Design review of a helical minibinder against a Nitrospinota protein

The target is a polymerase/histidinol phosphatase N-terminal domain-containing protein from unclassified Nitrospinota, and the sequence used may be one domain of it. Its site is formed largely by loops, with contributions from helices and strands, and mixes charged, polar and hydrophobic side chains.

Target sequence: MTINPKPDNLLSMKLKLDLHTHCIEATGFAKPDIPLARKIIAIVKARGLDGIAITDHAELGQEFAHQLKEIIDHSFPGEIIIIPGQELRRGLDHMVELFLPGNSTFRFLAHPGSSLNPWADQPDGLHGLEIDNGSYFVDKDKVRQLAQRYDLLLLSNSDAHSLSDIGQYYTEISLEELKARAAR

The starting binder has 66 residues and meets the site with two helices: MSRRERIYFEEFIDFLNSELRIAAYLIQKRDENNDDDDDDEYDEAIRSVFLSILEAGERFLRALAA

Backbone model:
């Protein structure tokens, strides 16, 4: 019996993803290795998630996220999805970037209208707005209004700074939809 | 202090603690580094974290005065 190739509809499957985590901080600035990967996999699975994005502040670089993804994809294939990314300080806004396969970048505004992320006009290249954030207040009525006006995706994420906070919120979305939104 | 102001203060303190841990880590990495070109990159990153702290502090103080 031949194993069928992975069908295209698996890319369209809705996944439970926490797309805003600070795993460098949450792990105490640990170096990615197999024991850490195993620990992250266990936490992600215990929360019923299919994956997470690692989106620490850009000043810390993206090496941690890429190294952890590489370890998980090669040593623990098929266990969970890791999406590398970063959180940028763009003036008074906090912007999250998700680095998707094929050099696609999905960008969303983190915790809009919080005390630390004052409301700003929608910049070019924005694809989503965070409506639920585990750490900060969000003006949900204004977020819904702007998402409808500008056709932006609504995301729910933990903004976890500890491993125990991972998955407090998550977004149900396919990788195909994230990539399609990033192309707009 | 109102309930809203207390929430803003707690958010600011959590943010500040995170930024200070990041800055301390970057300073340590810069001090361990022997490559002058990498020192400039660390200095720029450290400066960015410090500026973020100042902007958040200014915003918090404005919220208290309002």
């Amino acid at each position: 019996m031949t194993i069928n190739p992975k069908p295209d509809n698996l890319l369209s499957m809705k996944l439970k993803l926490d797309l805003h985590t600070h795993c460098i901080e949450a792990t105490g600035f640990a170096k990615p290795d197999i024991p850490l990967a195993r620990k992250i996999i266990a936490i992600v699975k215990a929360r019923g998630l299919d994956g997470i994005a690692i989106t620490d502040h850009a000043e810390l670089g993206q090496e941690f996220a890429h190294q952890l993804k590489e370890i998980i994809d090669h040593s623990f294939p098929g266990e969970i999805i890791i999406i590398p990314g970063q959180e940028l300080r763009r003036g008074l806004d906090h912007m999250v970037e998700l680095f998707l396969p094929g050099n696609s970048t999905f960008r969303f505004l983190a915790h809009p209208g919080s005390s630390l992320n004052p409301w700003a006009d929608q910049p070019d290249g924005l694809h989503g707005l965070e409506i639920d954030n585990g750490s900060y207040f969000v003006d949900k009525d204004k977020v819904r209004q702007l998402a409808q006006r500008y056709d932006l995706l609504l995301l729910s994420n933990s903004d976890a700074h500890s491993l125990s906070d991972i998955g407090q919120y998550y977004t149900e979305i396919s990788l195909e939809e994230l990539k399609a939104r990033a192309a707009r | 202090m109102s309930r809203r102001e207390r929430i803003y203060f707690e958010e600011f303190i959590d943010f500040l603690n995170s930024e200070l841990r990041i800055a301390a880590y970057l300073i340590q990495k810069r001090d361990e580094n022997n490559d002058d070109d990498d020192d400039d990159e660390y200095d720029e990153a450290i400066r960015s974290v410090f500026l973020s702290i100042l902007e958040a502090g200014e915003r918090f103080l404005r919220a208290l005065a309002a």

All structures and outcomes here are computed, and no affinity has been measured. Each trial makes replacements in the template, meaning the best binder so far, and is compared with it.

Trial 1. Phenylalanine 12 to methionine and tyrosine 25 to proline both fall in the first helix. Binder Phe12 has no lasting contact, while Tyr25 rests against target Phe29 and Leu60. The pair is predicted to make binding far worse, and the variant cannot be placed reliably. Proline removes the aromatic ring and lacks the backbone NH that a helix needs, making it the likelier cause.

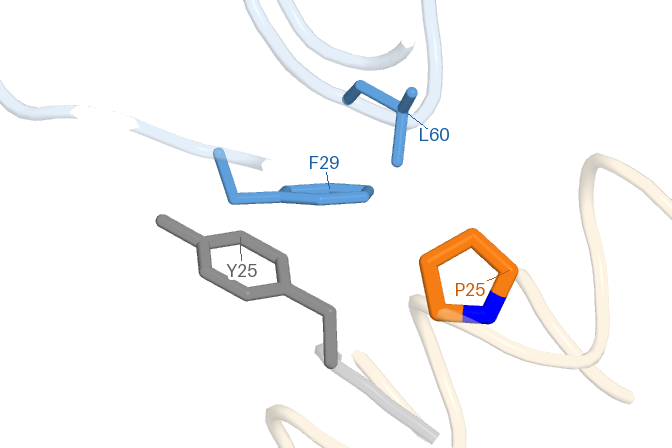
Tyrosine 25 to proline is shown beside target Phe29 and Leu60, with the old side chain gray, the new one orange and target residues blue. Each close-up shows one of several predicted models, with close polar atoms joined by dashes; the description keeps to bonds found in a majority of the models.

Trial 2. The replacements are tyrosine 8 to glutamate, tyrosine 25 to phenylalanine and alanine 45 to serine. The old residues touch target Ser115, the Phe29 and Leu60 patch, and Glu59, respectively. Under these changes, predicted affinity moves downward. Binder Phe25 and Ser45 keep their partners, but Glu8 makes no steady contact and Val49 loses target Glu59. The lost packing may contribute, though no replacement is isolated.

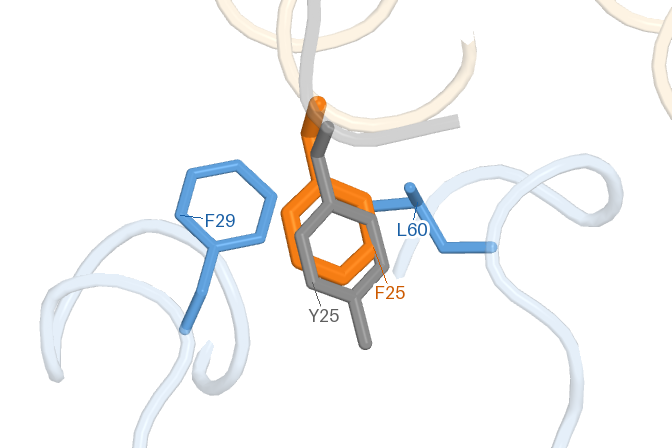
Tyrosine 25 to phenylalanine is shown with target Phe29 and Leu60.

Trial 3. Glutamate 11 to glutamine accompanies leucine 26 to lysine. Binder Glu11 hydrogen-bonds to target Ser115 and the Phe137 backbone and lies against Tyr136, while binder Leu26 touches target Leu60. Modelled binding strength seems far lower than the template's, and no dependable complex emerges. Glutamine is a weaker hydrogen-bond acceptor than glutamate, and lysine brings charge to a hydrophobic contact, so either could be responsible.

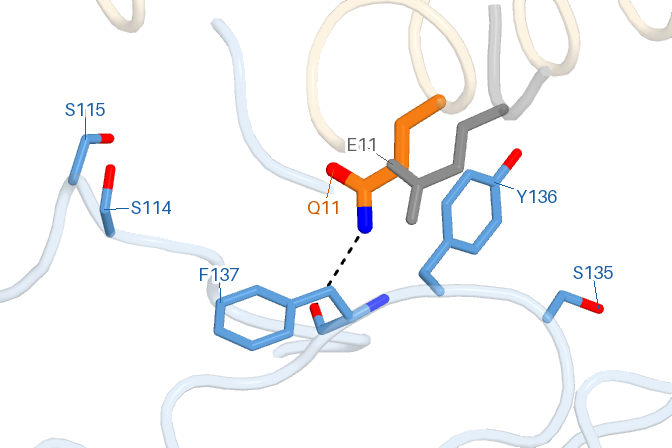
Glutamate 11 to glutamine is shown with target Ser115, Tyr136 and Phe137.

Trial 4. Serine 18 to valine and glutamate 19 to aspartate alter neighbors in the first helix. Binder Ser18 hydrogen-bonds to target Glu25, and binder Glu19 forms a salt bridge with target Arg89. The variant's predicted grip is far looser than before, with its position unresolved. Valine's side chain cannot hydrogen-bond, aspartate has less reach, and both suit a helix poorly, any of which might matter.

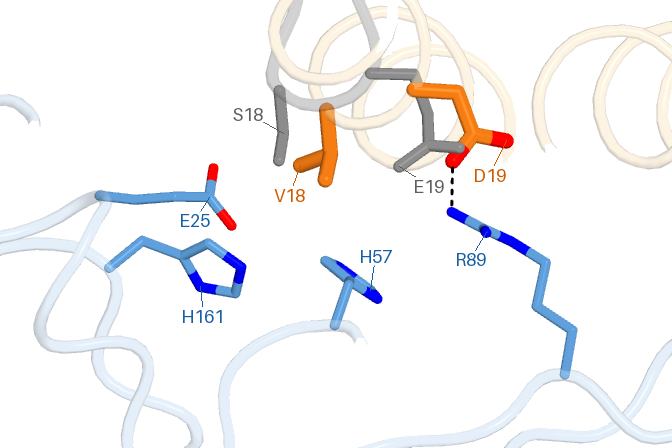
Serine 18 to valine and glutamate 19 to aspartate are shown with target Glu25, His57 and Arg89.

Trial 5. Tyrosine 8 to histidine changes the ring against target Ser115, and glutamate 19 to arginine reverses the charge paired with target Arg89. This variant is expected to come out ahead, and it becomes the template. Binder Arg19 forms a salt bridge with target Glu59 and both hydrogen-bonds to and lies against His57. Binder Glu55 takes over the bridge to target Arg89, and binder Arg62 reaches target Leu92. Since binder His8 holds no steady contact, the rearranged charge pairs are the more plausible source of the gain.

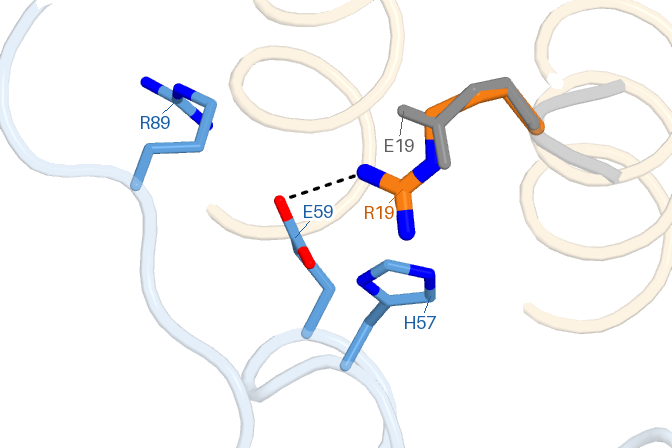
Glutamate 19 to arginine is shown with target His57, Glu59 and Arg89.

Trial 6. Alanine 45 to serine and glutamate 58 to leucine affect second-helix residues touching target Glu59 and Leu92, respectively. In the calculation, the variant performs about on par with the template, which is retained. Binder Ser45 still meets target Glu59, while binder Leu58 and Arg62 lack the contact with target Leu92. Those contacts appear dispensable, and a nearby leucine does not guarantee hydrophobic packing.

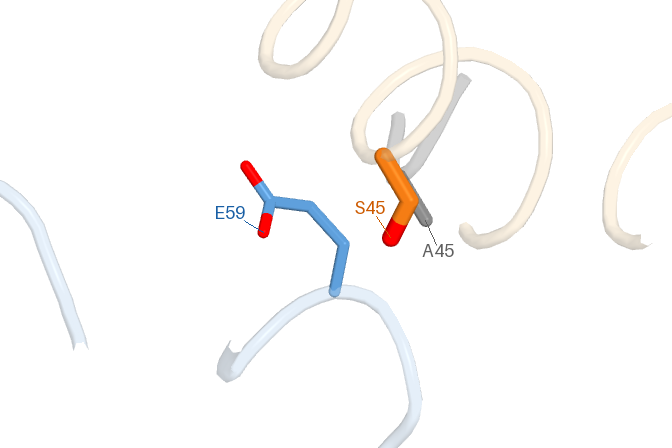
Alanine 45 to serine is shown with target Glu59.

Trial 7. Serine 18 to tyrosine replaces the hydrogen-bond partner of target Glu25, and alanine 63 to glutamine changes a residue with no regular contact. Together they are predicted to make the binder bind far worse, leaving no trustworthy placement. A rigid ring may fit badly among the polar target residues around binder position 18, although contacts cannot confirm this.

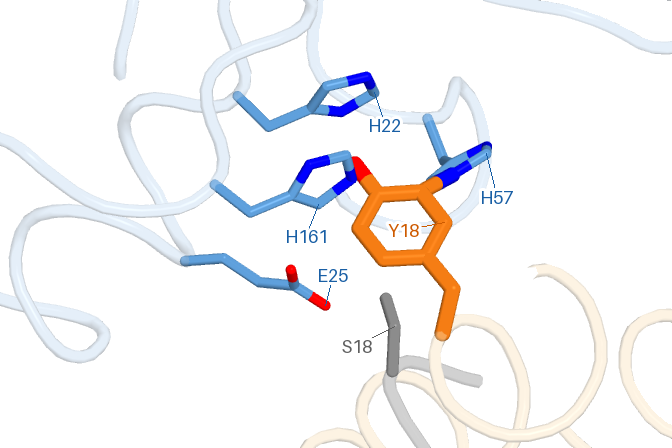
Serine 18 to tyrosine is shown with target His22, Glu25, His57 and His161.

Trial 8. Serine 18 to asparagine is combined with valine 49 to isoleucine. The old residues meet target Glu25 and Glu59, respectively. Computed affinity moves sharply downward, and the binding arrangement is uncertain. Asparagine can hydrogen-bond, so that ability alone may not suffice at position 18, but the larger isoleucine could also be at fault.

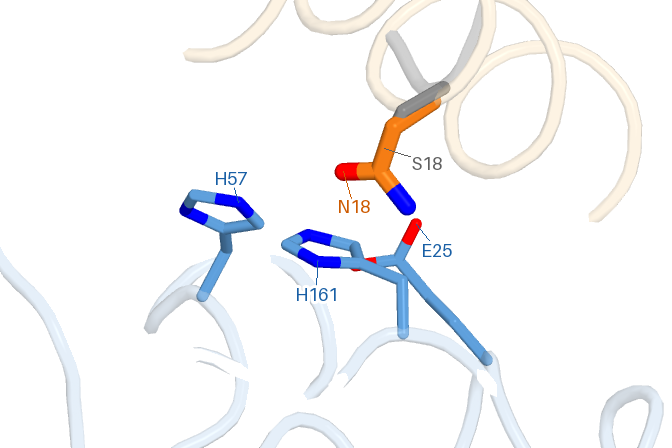
Serine 18 to asparagine is shown on the template's pose with target Glu25, His57 and His161.

Trial 9. The replacements are isoleucine 22 to methionine and glutamate 58 to aspartate. Binder Ile22 sits among target Glu25, Phe29, His57 and Leu60, and binder Glu58 touches target Leu92. Predicted binding strength is far lower than the template's. The binder shifts, its Met22 keeps only target Glu25, and its Ser52 leaves target Arg89. Binder Asp58 retains its partner, which suggests that losing isoleucine's compact, branched shape is the main cost.

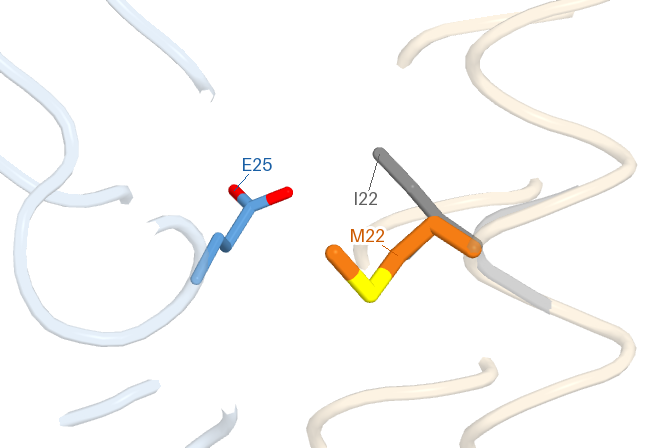
Isoleucine 22 to methionine is shown with target Glu25, with the template laid onto the variant's pose.

Trial 10. Phenylalanine 15 to histidine changes the ring against target His94, while alanine 63 to serine lies away from any steady contact. The modelled grip is about as tight as before, and the template stands. Binder His15 only grazes target His94 and Tyr136, Ser63 remains free, and binder Arg59 gains a hydrogen bond to the target His111 backbone. Position 15 apparently tolerates a smaller, more polar ring.

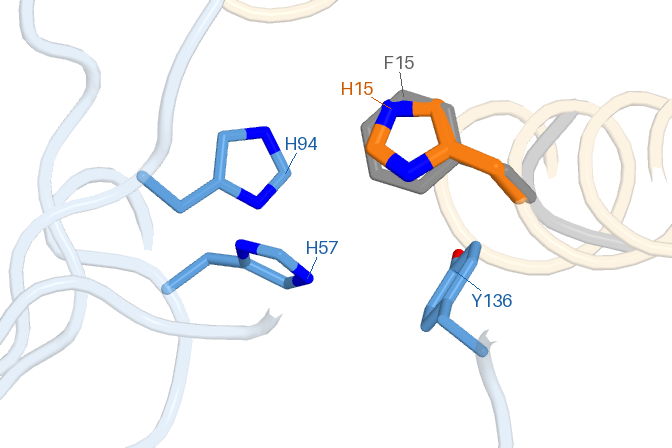
Phenylalanine 15 to histidine is shown with target His57, His94 and Tyr136.

Trial 11. Serine 48 to lysine accompanies glutamate 55 to isoleucine. Binder Ser48 hydrogen-bonds to target Glu59 and Arg89, while binder Glu55 forms a salt bridge with that arginine and touches target Leu92. The variant is expected to finish behind the template. Both new side chains still touch the target, but the hydrogen bonds and salt bridge disappear, and binder Ser52 loses target Arg89. Packing alone seems a poor substitute for this polar network.

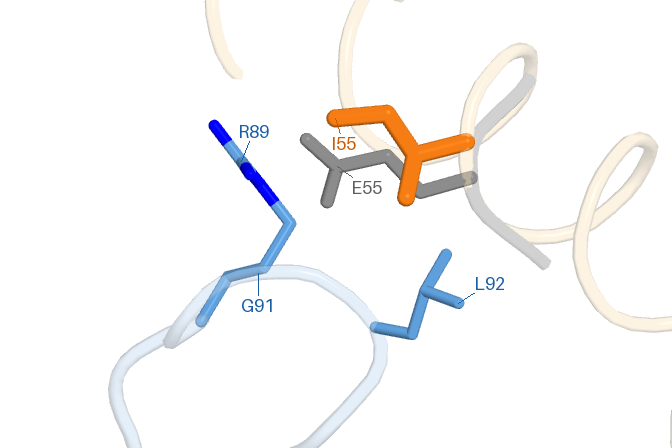
Glutamate 55 to isoleucine is shown with target Arg89, Gly91 and Leu92.

Trial 12. Phenylalanine 15 to tyrosine adds a hydroxyl to the ring against target His94, and glutamate 55 to aspartate shortens the acid beside target Arg89 and Leu92. The variant's computed performance is roughly level with the template's, so neither replacement is kept. Binder Tyr15 adds contact with target Leu116, while Asp55 preserves the salt bridge but gives up its packing. A gain and a loss may cancel, or both may be negligible.

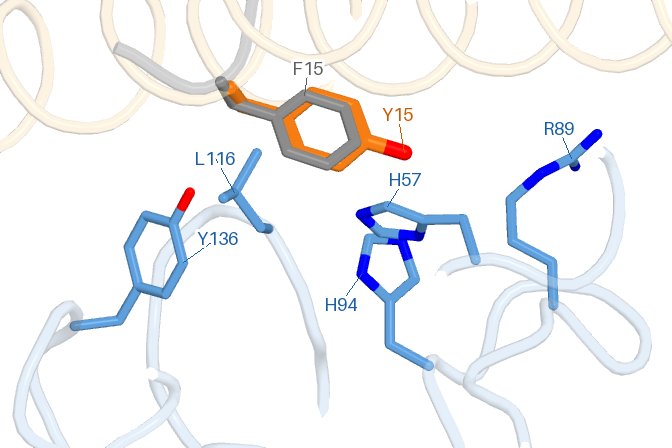
Phenylalanine 15 to tyrosine is shown with target His94, Leu116 and Tyr136.

Trial 13. Serine 48 to glycine removes the hydroxyl beside target Glu59 and Arg89, and serine 52 to phenylalanine enlarges another residue against that arginine. The pair is predicted to make binding worse. The binder adopts a different pose, with its Phe52 against target Glu25, Phe29, His57, Glu59 and Leu60, and its Gly48 scarcely engaged. The ring's new packing apparently fails to compensate for the original arrangement.

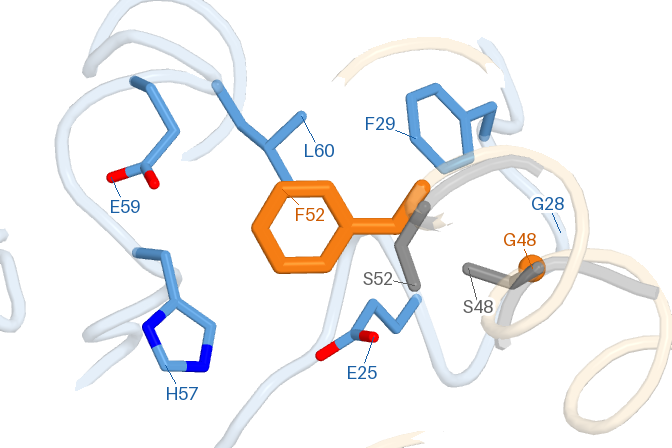
Serine 52 to phenylalanine and serine 48 to glycine are shown with target Glu25, Phe29, His57 and Leu60, with the template laid onto the variant's pose.

Trial 14. Phenylalanine 15 to glutamate and serine 18 to tyrosine replace the partners of target His94 and Glu25, respectively. Predicted affinity drops steeply, and the model settles on no credible complex. Tyrosine 18 has now accompanied a large loss with different companions, strengthening the suspicion against it, though an acid in place of ring 15 could also hurt.

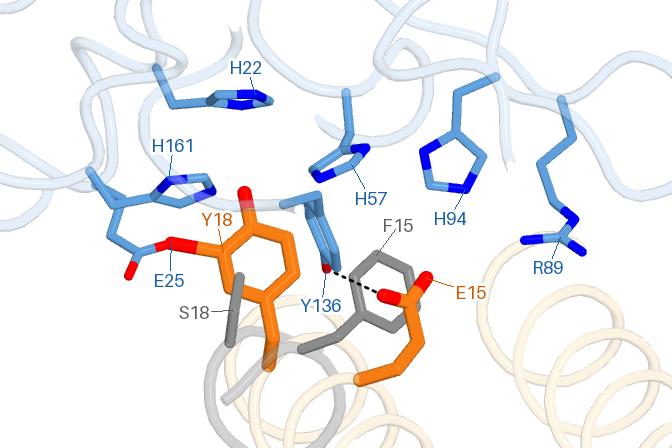
Serine 18 to tyrosine and phenylalanine 15 to glutamate are shown with target Glu25, His57, His94 and His161.

Trial 15. Phenylalanine 15 to tyrosine, at the target His94 contact, is paired with glycine 57 to alanine, at a second-helix position with no steady contact. Modelled binding strength seems higher, and both replacements enter the template. Binder Tyr15 adds target Leu116, binder His8 meets target Ser115, and binder Arg59 engages the target Leu116 backbone and Pro118, although binder Arg62 loses target Leu92. Binder Ala57 makes no contact but may stabilize its helix. Tyrosine brought no net gain in trial 12, so it cannot be credited alone.

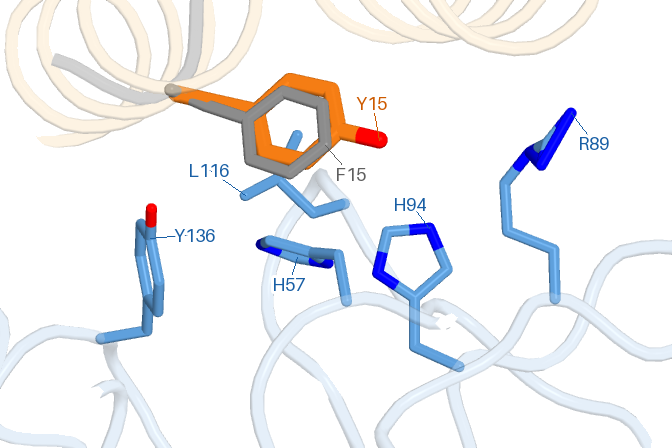
Phenylalanine 15 to tyrosine is shown with target His57, Arg89, His94, Leu116 and Tyr136.

Trial 16. Tyrosine 25 to histidine changes the ring on target Phe29 and Leu60, and alanine 66 to glutamine changes the binder's unengaged last residue. The predicted grip is essentially no tighter or looser, leaving the template in place. Binder His25 keeps target Phe29 but loses Leu60, and binder Gln66 finds no partner. A smaller ring seems adequate here.

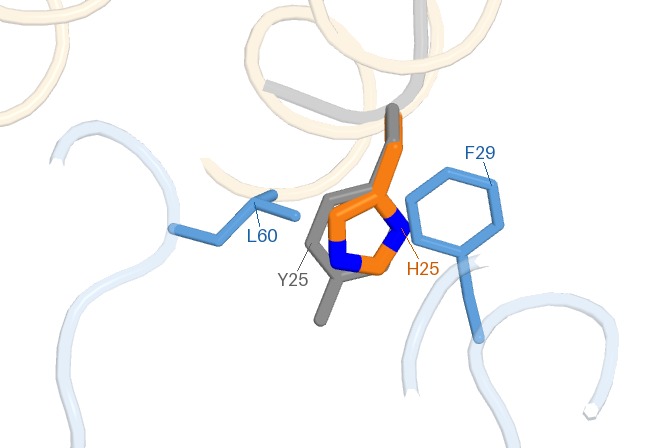
Tyrosine 25 to histidine is shown with target Phe29 and Leu60.

Trial 17. The replacements are arginine 4 to leucine, serine 18 to arginine and alanine 66 to glutamine. Of the old residues, only Ser18 has a steady contact, its hydrogen bond to target Glu25. The variant is expected to come out ahead, and it becomes the template. Binder Arg18 hydrogen-bonds to target Tyr136 and His161, Leu4 rests on target Phe137, and Gln66 hydrogen-bonds to target Ser114. Binder His8 and Tyr15 trade their contacts for target Phe137 and Tyr136, keeping His94 in the latter case, while binder Arg21 loses its salt bridge to target Glu25. Size alone therefore seems not to explain the earlier losses at position 18, and arginine's flexible reach may find partners that valine, asparagine and tyrosine cannot. Credit remains shared among the replacements.

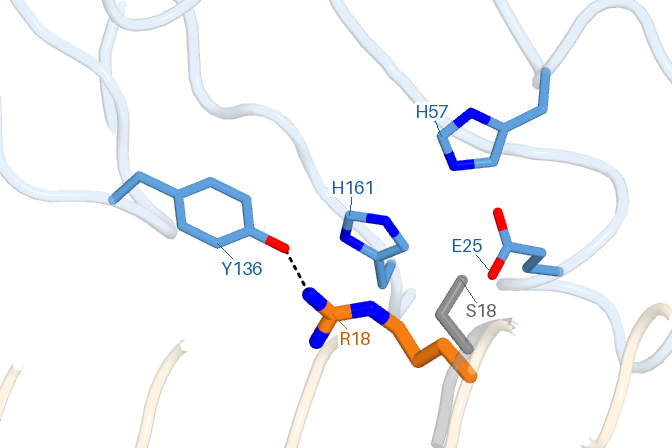
Serine 18 to arginine is shown with target Glu25, His57, Tyr136 and His161.

Trial 18. Histidine 8 to leucine, arginine 21 to phenylalanine and isoleucine 22 to tyrosine all alter the first helix. Binder His8 touches target Phe137, Arg21 brushes target Phe29, and Ile22 lies against target Glu25, Phe29 and Leu60. In the calculation, the variant performs far worse than the template and has no reliable binding mode. Crowding by binder Tyr22 is plausible, but the other replacements may contribute.

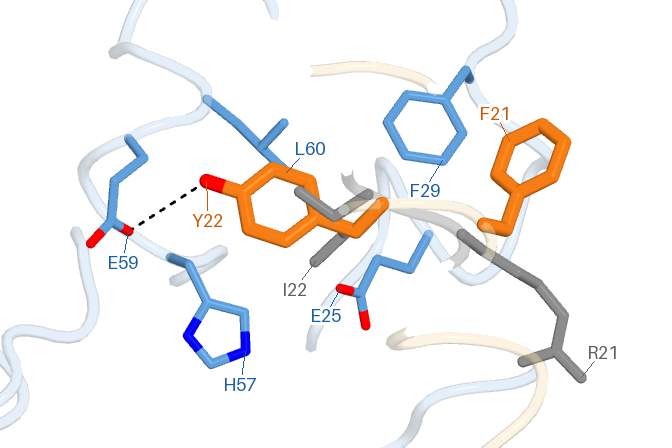
Isoleucine 22 to tyrosine and arginine 21 to phenylalanine are shown with target Glu25, Phe29, His57 and Leu60.

The best design is the trial 17 variant, which has a confidently modelled interface and is predicted to bind far better than the start. It carries Leu4, His8, Tyr15, Arg18, Arg19, Ala57 and Gln66.

Final sequence: MSRLERIHFEEFIDYLNRRLRIAAYLIQKRDENNDDDDDDEYDEAIRSVFLSILEAAERFLRALAQ

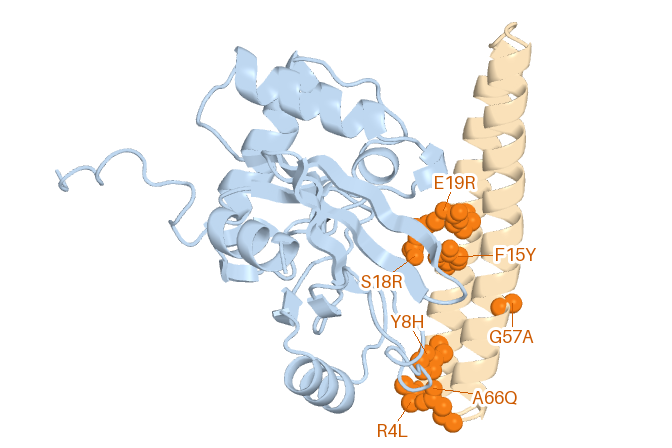
The whole final complex is shown with the target pale blue, the binder pale orange and side chains that differ from the start as orange spheres.

The predictions favor a first helix that runs between the target's hydrophobic patches. At one end, binder Leu4, His8 and Glu11 meet target Phe137, with the glutamate hydrogen-bonding to its backbone. At the other, branched Ile22 and a ring at position 25 cover target Phe29 and Leu60. Between them, the favored side chains are a ring at 15 against target His94, arginine at 18 reaching target Tyr136 and His161, and arginine at 19 pairing with target Glu59 and His57, despite the nearby positive charge of Arg89.

On the second helix, the predictions favor small serines at 48 and 52 and an acid at 55 around target Arg89, with alanine rather than glycine at 57. Binder Arg59 and Gln66 add hydrogen bonds to target His111 and Ser114. Because replacements were always combined, the cautions are inferences: avoid proline within the first helix, valine, asparagine or tyrosine at 18, methionine or tyrosine at 22, and changes that strip target Glu59 and Arg89 of their polar partners.